# Reshaping a nanobody against a polyketide cyclase

Our target was a polyketide cyclase from the Terrabacteria group, or possibly one domain of it.

Target sequence: MQLANVHERTFHATPDQIGALLADLDAIWPAHITPAPRPQGGLLDAPPMLWQEFVRPGAARAFRVVAPPGIRGEHWFEVWRVEGGAVLRHTIAGEASGEYETIWRERIEPVHDRVLEALFDNLGSLLELH

Starting nanobody, numbered sequentially along the chain: QVQLVESGGGLVQPGGSLRLSCAASGFTSDSYIMAWFRQAPGKEREGVSWLNTLTGRTTYVDSVKDRFTISRHNANNTVYLQMNMLKPEDTAIYYCAAVDLDFIFFVGEEGFYWGQGTQVTVSS

Predicted complex (target, then binder):
């Protein structure tokens, strides 16, 4: 099963202003949807092998997911100038197999859609403060 | 707060056995993967075994298949890795990990959790 998911929104801001907020995802994280805190301390080494940030040409930030077996892909932010502002896009491209086809449809994608749109709402609110 | 604490590492001879434990607490989701990873000296961290807590399905890399068994004690949310027929190439720091599947394609490190690791040394 091929995975594809795209969210985009236009803001009254420059690409650089949006990019600065994307550099600190904790500041725009929608804590009201995911109340569980992120882990602090206890990690001794490099980032988890389940995902990694990497350089994707044309992306503001890009991430790769390689585990667990049965679901994988890439997801990235793109920002570009338009008349009167900038567009922010987030894309998922990947694949799911076996039990992860149902898990994607029924759990992963619905949660992602809610969290990502709330993240864009928070980003927009912070842009209005400037 | 999600916490993972590994134990049960040590020194064993080739052909020996160890059982690793991962005490897990603080989960609020029922859709997560418990996993074991390892990092040998001078190598990248690699996945070893996975347990899908939603479906009960287990998965192993080929190099440990039929030698290692991942299991879960439901009552106290503890995950085990039974390691049999240990070889010198199994020498590594072993990490317990958890992935909240709802956040697997989110930005940053949300939904990814790691323990501190436990050393396994297989040597004559």
């Amino acid at each position: 099963m091929q995975l594809a998911n795209v969210h985009e929104r236009t803001f009254h801001a420059t690409p650089d202003q949006i990019g600065a907020l994307l550099a600190d995802l904790d500041a725009i994280w929608p804590a009201h949807i995911t109340p569980a805190p992120r882990p602090q301390g206890g990690l001794l080494d490099a980032p988890p092998m389940l995902w990694q940030e990497f350089v994707r040409p044309g992306a503001a930030r890009a991430f790769r997911v390689v585990a667990p077996p049965g679901i994988r892909g890439e997801h990235w932010f793109e920002v570009w100038r338009v008349e009167g502002g900038a567009v922010l896009r987030h894309t998922i491209a990947g694949e799911a197999s076996g039990e992860y086809e149902t898990i994607w449809r029924e759990r992963i994608e619905p949660v992602h859609d809610r969290v990502l749109e709330a993240l864009f709402d928070n980003l927009g609110s912070l842009l209005e403060l400037h | 707060q999600v916490q993972l604490v590994e134990s049960g590492g040590g020194l064993v001879q080739p052909g020996g056995s160890l059982r690793l434990s991962c005490a897990a607490s603080g989960f609020t989701s029922d859709s997560y993967i418990m996993a074991w990873f390892r990092q040998a000296p001078g190598k990248e961290r690699e996945g070893v075994s996975w347990l899908n807590t939603l479906t009960g399905r287990t998965t192993y890399v080929d190099s440990v298949k039929d030698r290692f068994t991942i299991s879960r004690h439901n009552a106290n949310n503890t995950v085990y890795l039974q390691m049999n027929m240990l070889k010198p190439e199994d020498t590594a720091i072993y990490y317990c990990a958890a992935v909240d599947l709802d956040f697997i394609f989110f930005v940053g490190e949300e939904g990814f959790y790691w323990g501190q690791g436990t050393q396994v040394t297989v040597s004559s």

Every structure here was computed, and every effect on binding was predicted from those models rather than measured.

## 1. G108W

Should G108W be made, the prediction ran, recognition of the target would improve. Glycine, in the binder's CDR3, had only grazed the target's L25, W51 and F63. Tryptophan lay against target residues L25, W29, F63, H75 and F77, displacing some contacts of the binder's V107. Its broad ring presumably filled an aromatic hollow that glycine left empty. This variant became the parent sequence.

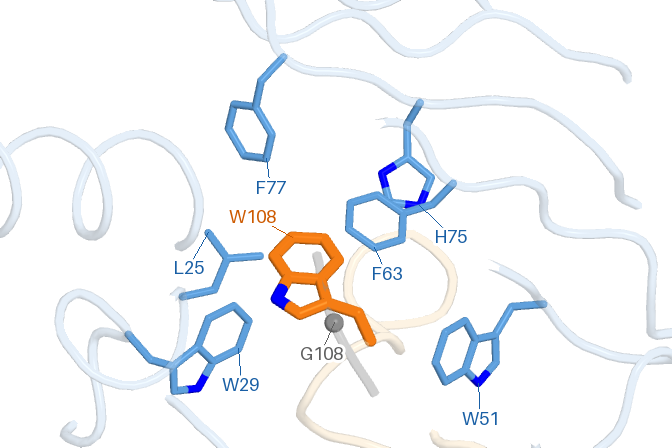
G108W among the target's L25, W29, F63, H75 and F77, with the old side chain gray, the new one orange and target residues blue. Throughout, dashed lines are the polar contacts of just the one model drawn; the text counts only contacts that most of the models share.

## 2. R57Y

Once R57Y was introduced in CDR2, the binder was predicted to bind more loosely. Both side chains rested on the target's E99, so tyrosine gave up a potentially helpful positive charge without finding a new partner. The binder's N52 also lost its hydrogen bond to the target's Y100. We kept the parent sequence.

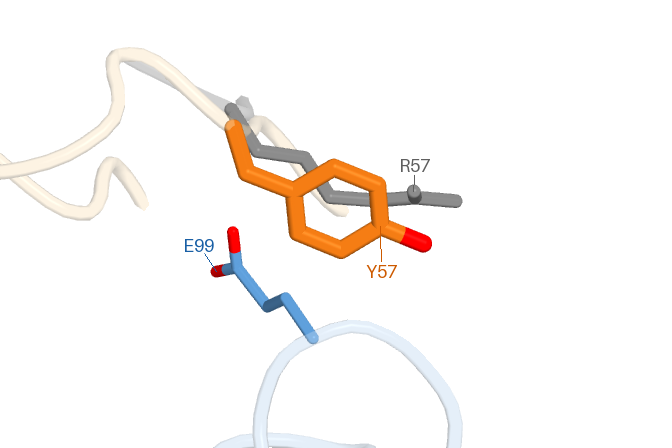
R57Y beside the target's E99.

## 3. I33F+F106L+V107Y+F112P

For the I33F+F106L+V107Y+F112P variant, predicted binding deteriorated sharply. In the parent sequence, I33 in CDR1 had touched the target's P68 and Y100, while the three CDR3 residues covered hydrophobic surface including the target's W29, L50, W51 and V115. The variant could not be docked reliably. Crowding by larger rings or a proline-distorted loop might be responsible, but we could not single out a mutation, and none was retained.

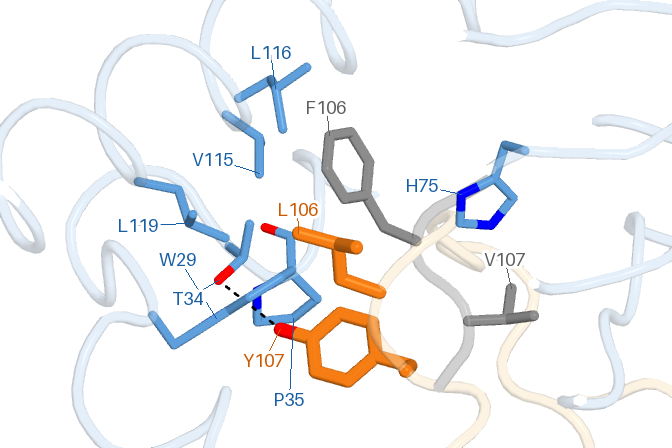
F106L and V107Y near the target's W29, H75, V115 and L116.

## 4. N52V+R57Y+F103L+F106L

With N52V+R57Y+F103L+F106L, recognition of the target was expected to improve. In CDR2, V52 exchanged hydrogen bonds to the target's E99 and Y100 for nonpolar contact with its Y100 and I103, and Y57 now reached Y100 as well as E99. In CDR3, both leucines held on to the target's W29 and V115, though they covered less than the phenylalanines had.

Notice that R57Y had fared worse alone. Perhaps it suited a more hydrophobic neighborhood, or perhaps the other mutations outweighed it. All four entered the parent sequence together.

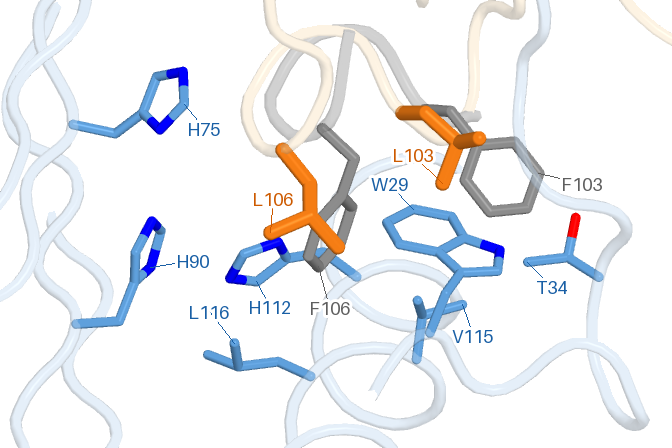
F103L and F106L near the target's W29, H112, V115 and L116.

## 5. F105W

Once F105W was in place, the modelled binder bound about as before. The phenylalanine in CDR3 had occupied a pocket formed by the target's L3, V65, I71, R72, G73, H75, I92 and W104, with a backbone hydrogen bond to H75. Tryptophan preserved all this and added the target's E74. The pocket apparently accepted a larger ring without rewarding it, so F105 stayed.

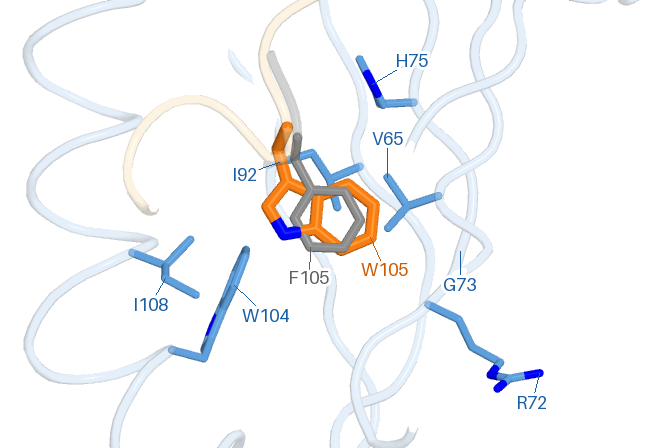
F105W among the target's V65, R72, G73, H75, I92 and W104.

## 6. L54G

For the L54G variant, binding probably persisted almost unchanged. The CDR2 leucine had leaned on the target's R107, whereas glycine found no lasting partner. We inferred that this contact contributed little, and left the parent sequence alone.

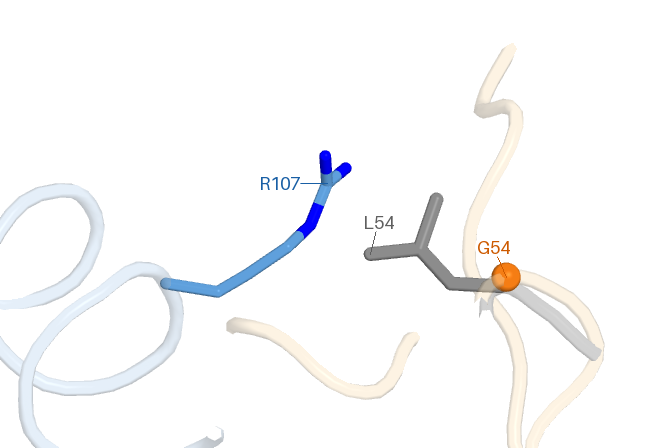
L54G beside the target's R107.

## 7. V52T+Y57K+F112N+Y113Q

Should V52T+Y57K+F112N+Y113Q be made, the models said, recognition would deteriorate. In CDR2, T52 traded hydrophobic packing for hydrogen bonds to the target's E99 and Y100, and K57 reached only E99. In CDR3, N112 put a polar amide against the target's L50 and W51, while Q113 lost tyrosine's hold on the target's R38 to Q40 loop. Reduced nonpolar contact was a plausible cause, though no mutation was isolated. We discarded the set.

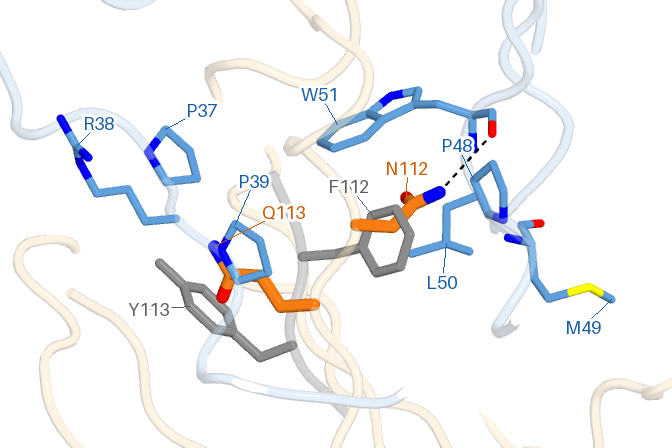
F112N and Y113Q near the target's R38, P39, L50 and W51.

## 8. F105L

Once F105L was made, the binder was computed to hold the target more loosely. Leucine kept the backbone hydrogen bond and still met the target's V65, I71, I92 and W104, but it no longer reached L3, R72 or G73, or packed against H75. Since tryptophan had been tolerated, the pocket seemed to need the reach of an aromatic ring. F105 remained.

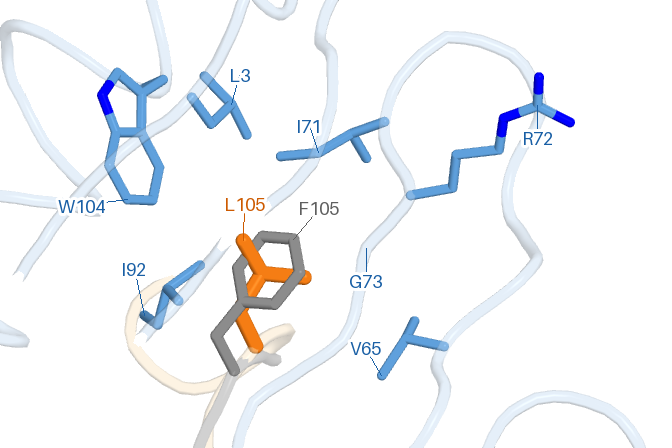
F105L among the target's L3, V65, I71, R72, G73, I92 and W104.

## 9. F105N

For the F105N variant, predicted binding deteriorated severely. No trustworthy complex emerged, so we had no new contacts to read. Asparagine is small and polar, and it would probably leave phenylalanine's largely hydrophobic pocket underfilled while paying to shed water. Again we kept F105.

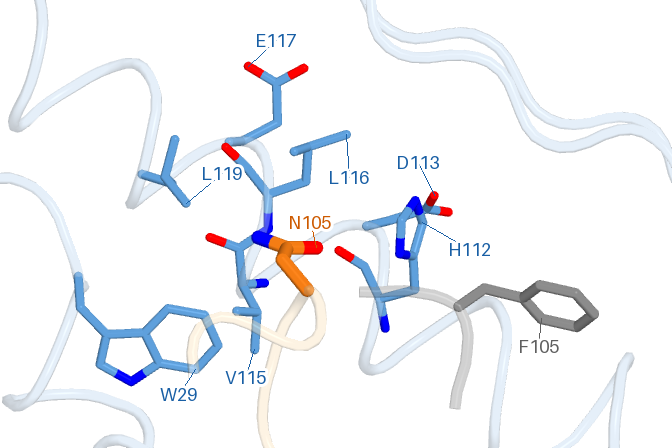
F105N, with the variant laid onto the earlier pose, near the target's W29, H112, V115 and L116.

## 10. Y113A

With Y113A, recognition was predicted to continue essentially unaltered. This CDR3 tyrosine had lain along the target's R38, P39 and Q40 and hydrogen-bonded to the R38 backbone, while alanine merely brushed Q40. So a well-connected residue could be dispensable, which also made position 113 a less likely culprit in step 7. The parent sequence stood.

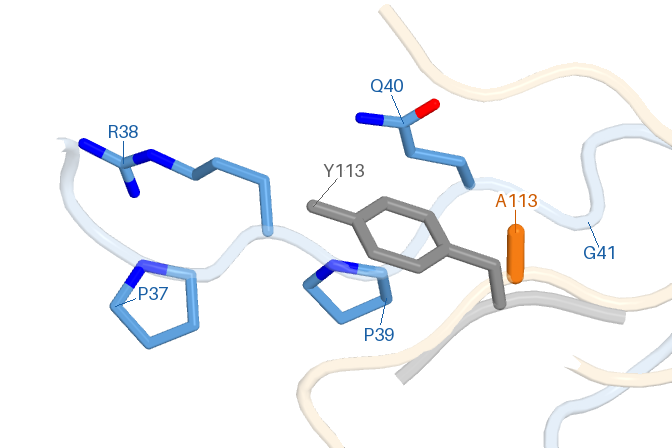
Y113A beside the target's R38, P39 and Q40.

## 11. V107I

Once V107I was introduced in CDR3, the binder was expected to bind much as before. Isoleucine kept valine's contact with the target's W51 and extended to its P37. Either branched hydrophobic side chain seemed adequate, and we stayed with valine.

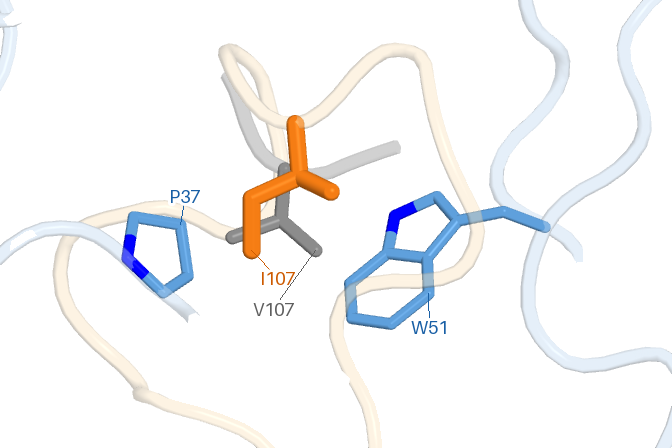
V107I beside the target's P37 and W51.

## 12. S31N

For the S31N variant, binding to the target probably improved. In CDR1, serine had skimmed the target's R107, and asparagine only skimmed R107 and I103, which hardly explained the gain. Elsewhere, the binder's L101, L106 and Y113 picked up the target's Y100, L116 and P37, respectively, so the benefit may have been indirect. N31 joined the parent sequence.

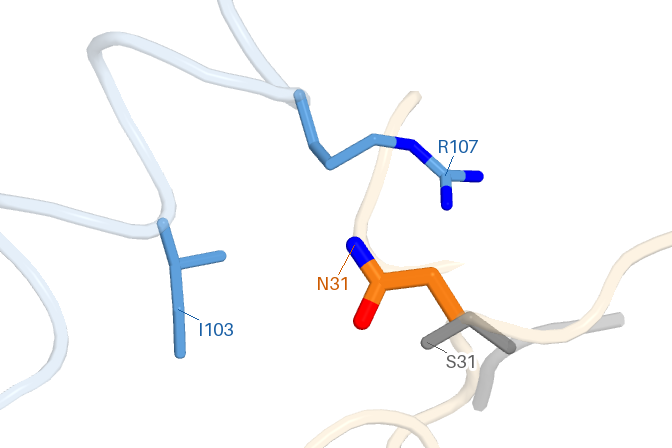
S31N near the target's I103 and R107.

## 13. L101W

Should L101W be made, the computation indicated, recognition would deteriorate greatly. The CDR3 leucine had nestled against the target's Y100, I103 and I108. Tryptophan lost I108 and reached the target's P48 and P68, while the whole binder shifted and its W50 came off P68. The ring was probably too bulky for the original seat, and we retained leucine.

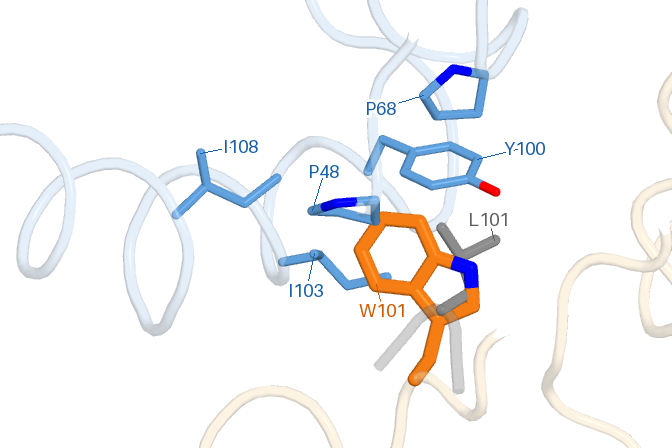
L101W, with the old binder laid onto the new pose, near the target's P48, P68, Y100, I103 and I108.

## 14. W50M+L54N+W108E+E110W

Once W50M+L54N+W108E+E110W was introduced, the modelled binder bound far more loosely. In CDR2, M50 lost tryptophan's contacts with the target's A67 and P69, and N54 let go of its R107. In CDR3, E108 kept only the target's F63, bringing a charge into the aromatic hollow. W110 removed a possible repulsion from the target's D26 and touched its L25. Step 1 made W108E a natural suspect, but the effects could not be separated. The parent sequence was unchanged.

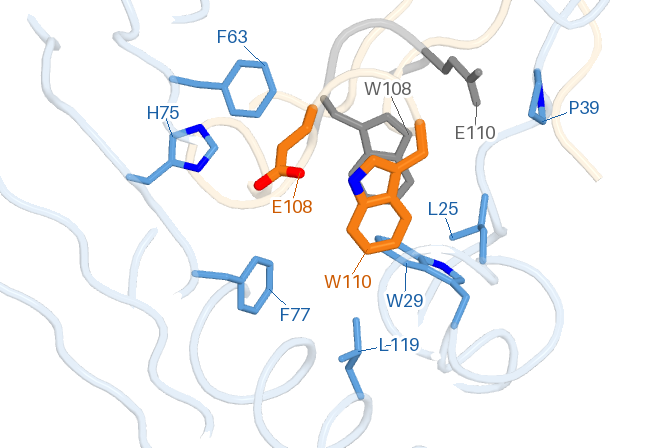
W108E and E110W near the target's L25, W29, F63, H75 and F77.

## 15. Y57L+D102P+V107S+W108G

For the Y57L+D102P+V107S+W108G variant, predicted binding deteriorated steeply. L57 in CDR2 preserved tyrosine's partners. In CDR3, however, P102 lost the salt bridge to the target's R107, and the binder's D30 lost its bridge to that arginine too. S107 and G108 made only glancing contacts, vacating the hollow filled in step 1. Lost charge pairing and lost packing may both have mattered, and we kept none of these mutations.

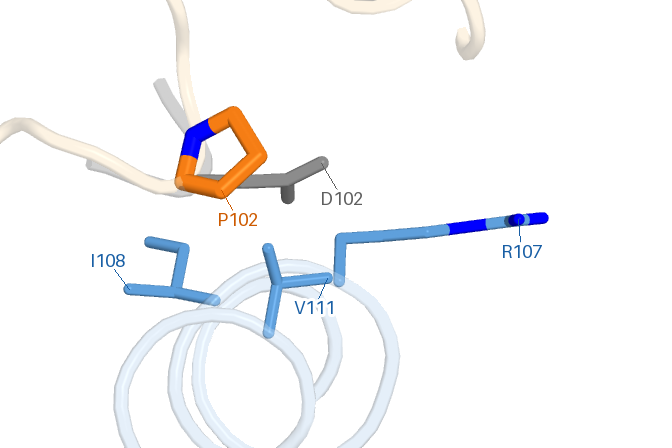
D102P beside the target's R107, I108 and V111.

## What this target wanted

The best design carried S31N+N52V+R57Y+F103L+F106L+G108W. Its complex was modelled with confidence, and its predicted binding was far better than at the start.

Final sequence: QVQLVESGGGLVQPGGSLRLSCAASGFTSDNYIMAWFRQAPGKEREGVSWLVTLTGYTTYVDSVKDRFTISRHNANNTVYLQMNMLKPEDTAIYYCAAVDLDLIFLVWEEGFYWGQGTQVTVSS

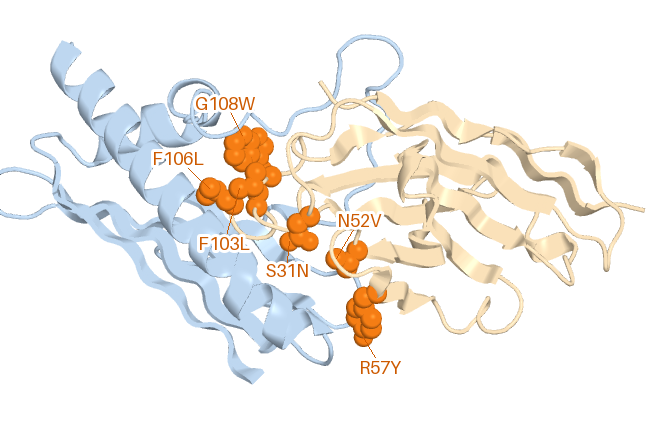
The final complex, with the target pale blue, the binder pale orange and the side chains that differ from the start as orange spheres.

Above all, the predictions favored a hydrophobic CDR3 fitted to the target's hollows. Binder position 105 needed an aromatic ring, phenylalanine or tryptophan, in the pocket around the target's V65, I92 and W104. Position 108 favored tryptophan against the target's L25, W29 and F63, and position 101 preferred leucine's modest size beside the target's Y100, I103 and I108.

Around that core, the models favored N31 and, as a group, V52, Y57, L103 and L106. The binder's D30 and D102 paired with the target's R107, although neither was tested alone. Binder positions 54 and 113 tolerated trimming, and 107 accepted valine or isoleucine.

The predictions argued against a smaller or polar side chain at binder position 105, a bulky ring at 101 and, with less certainty, a charge or a gap at 108.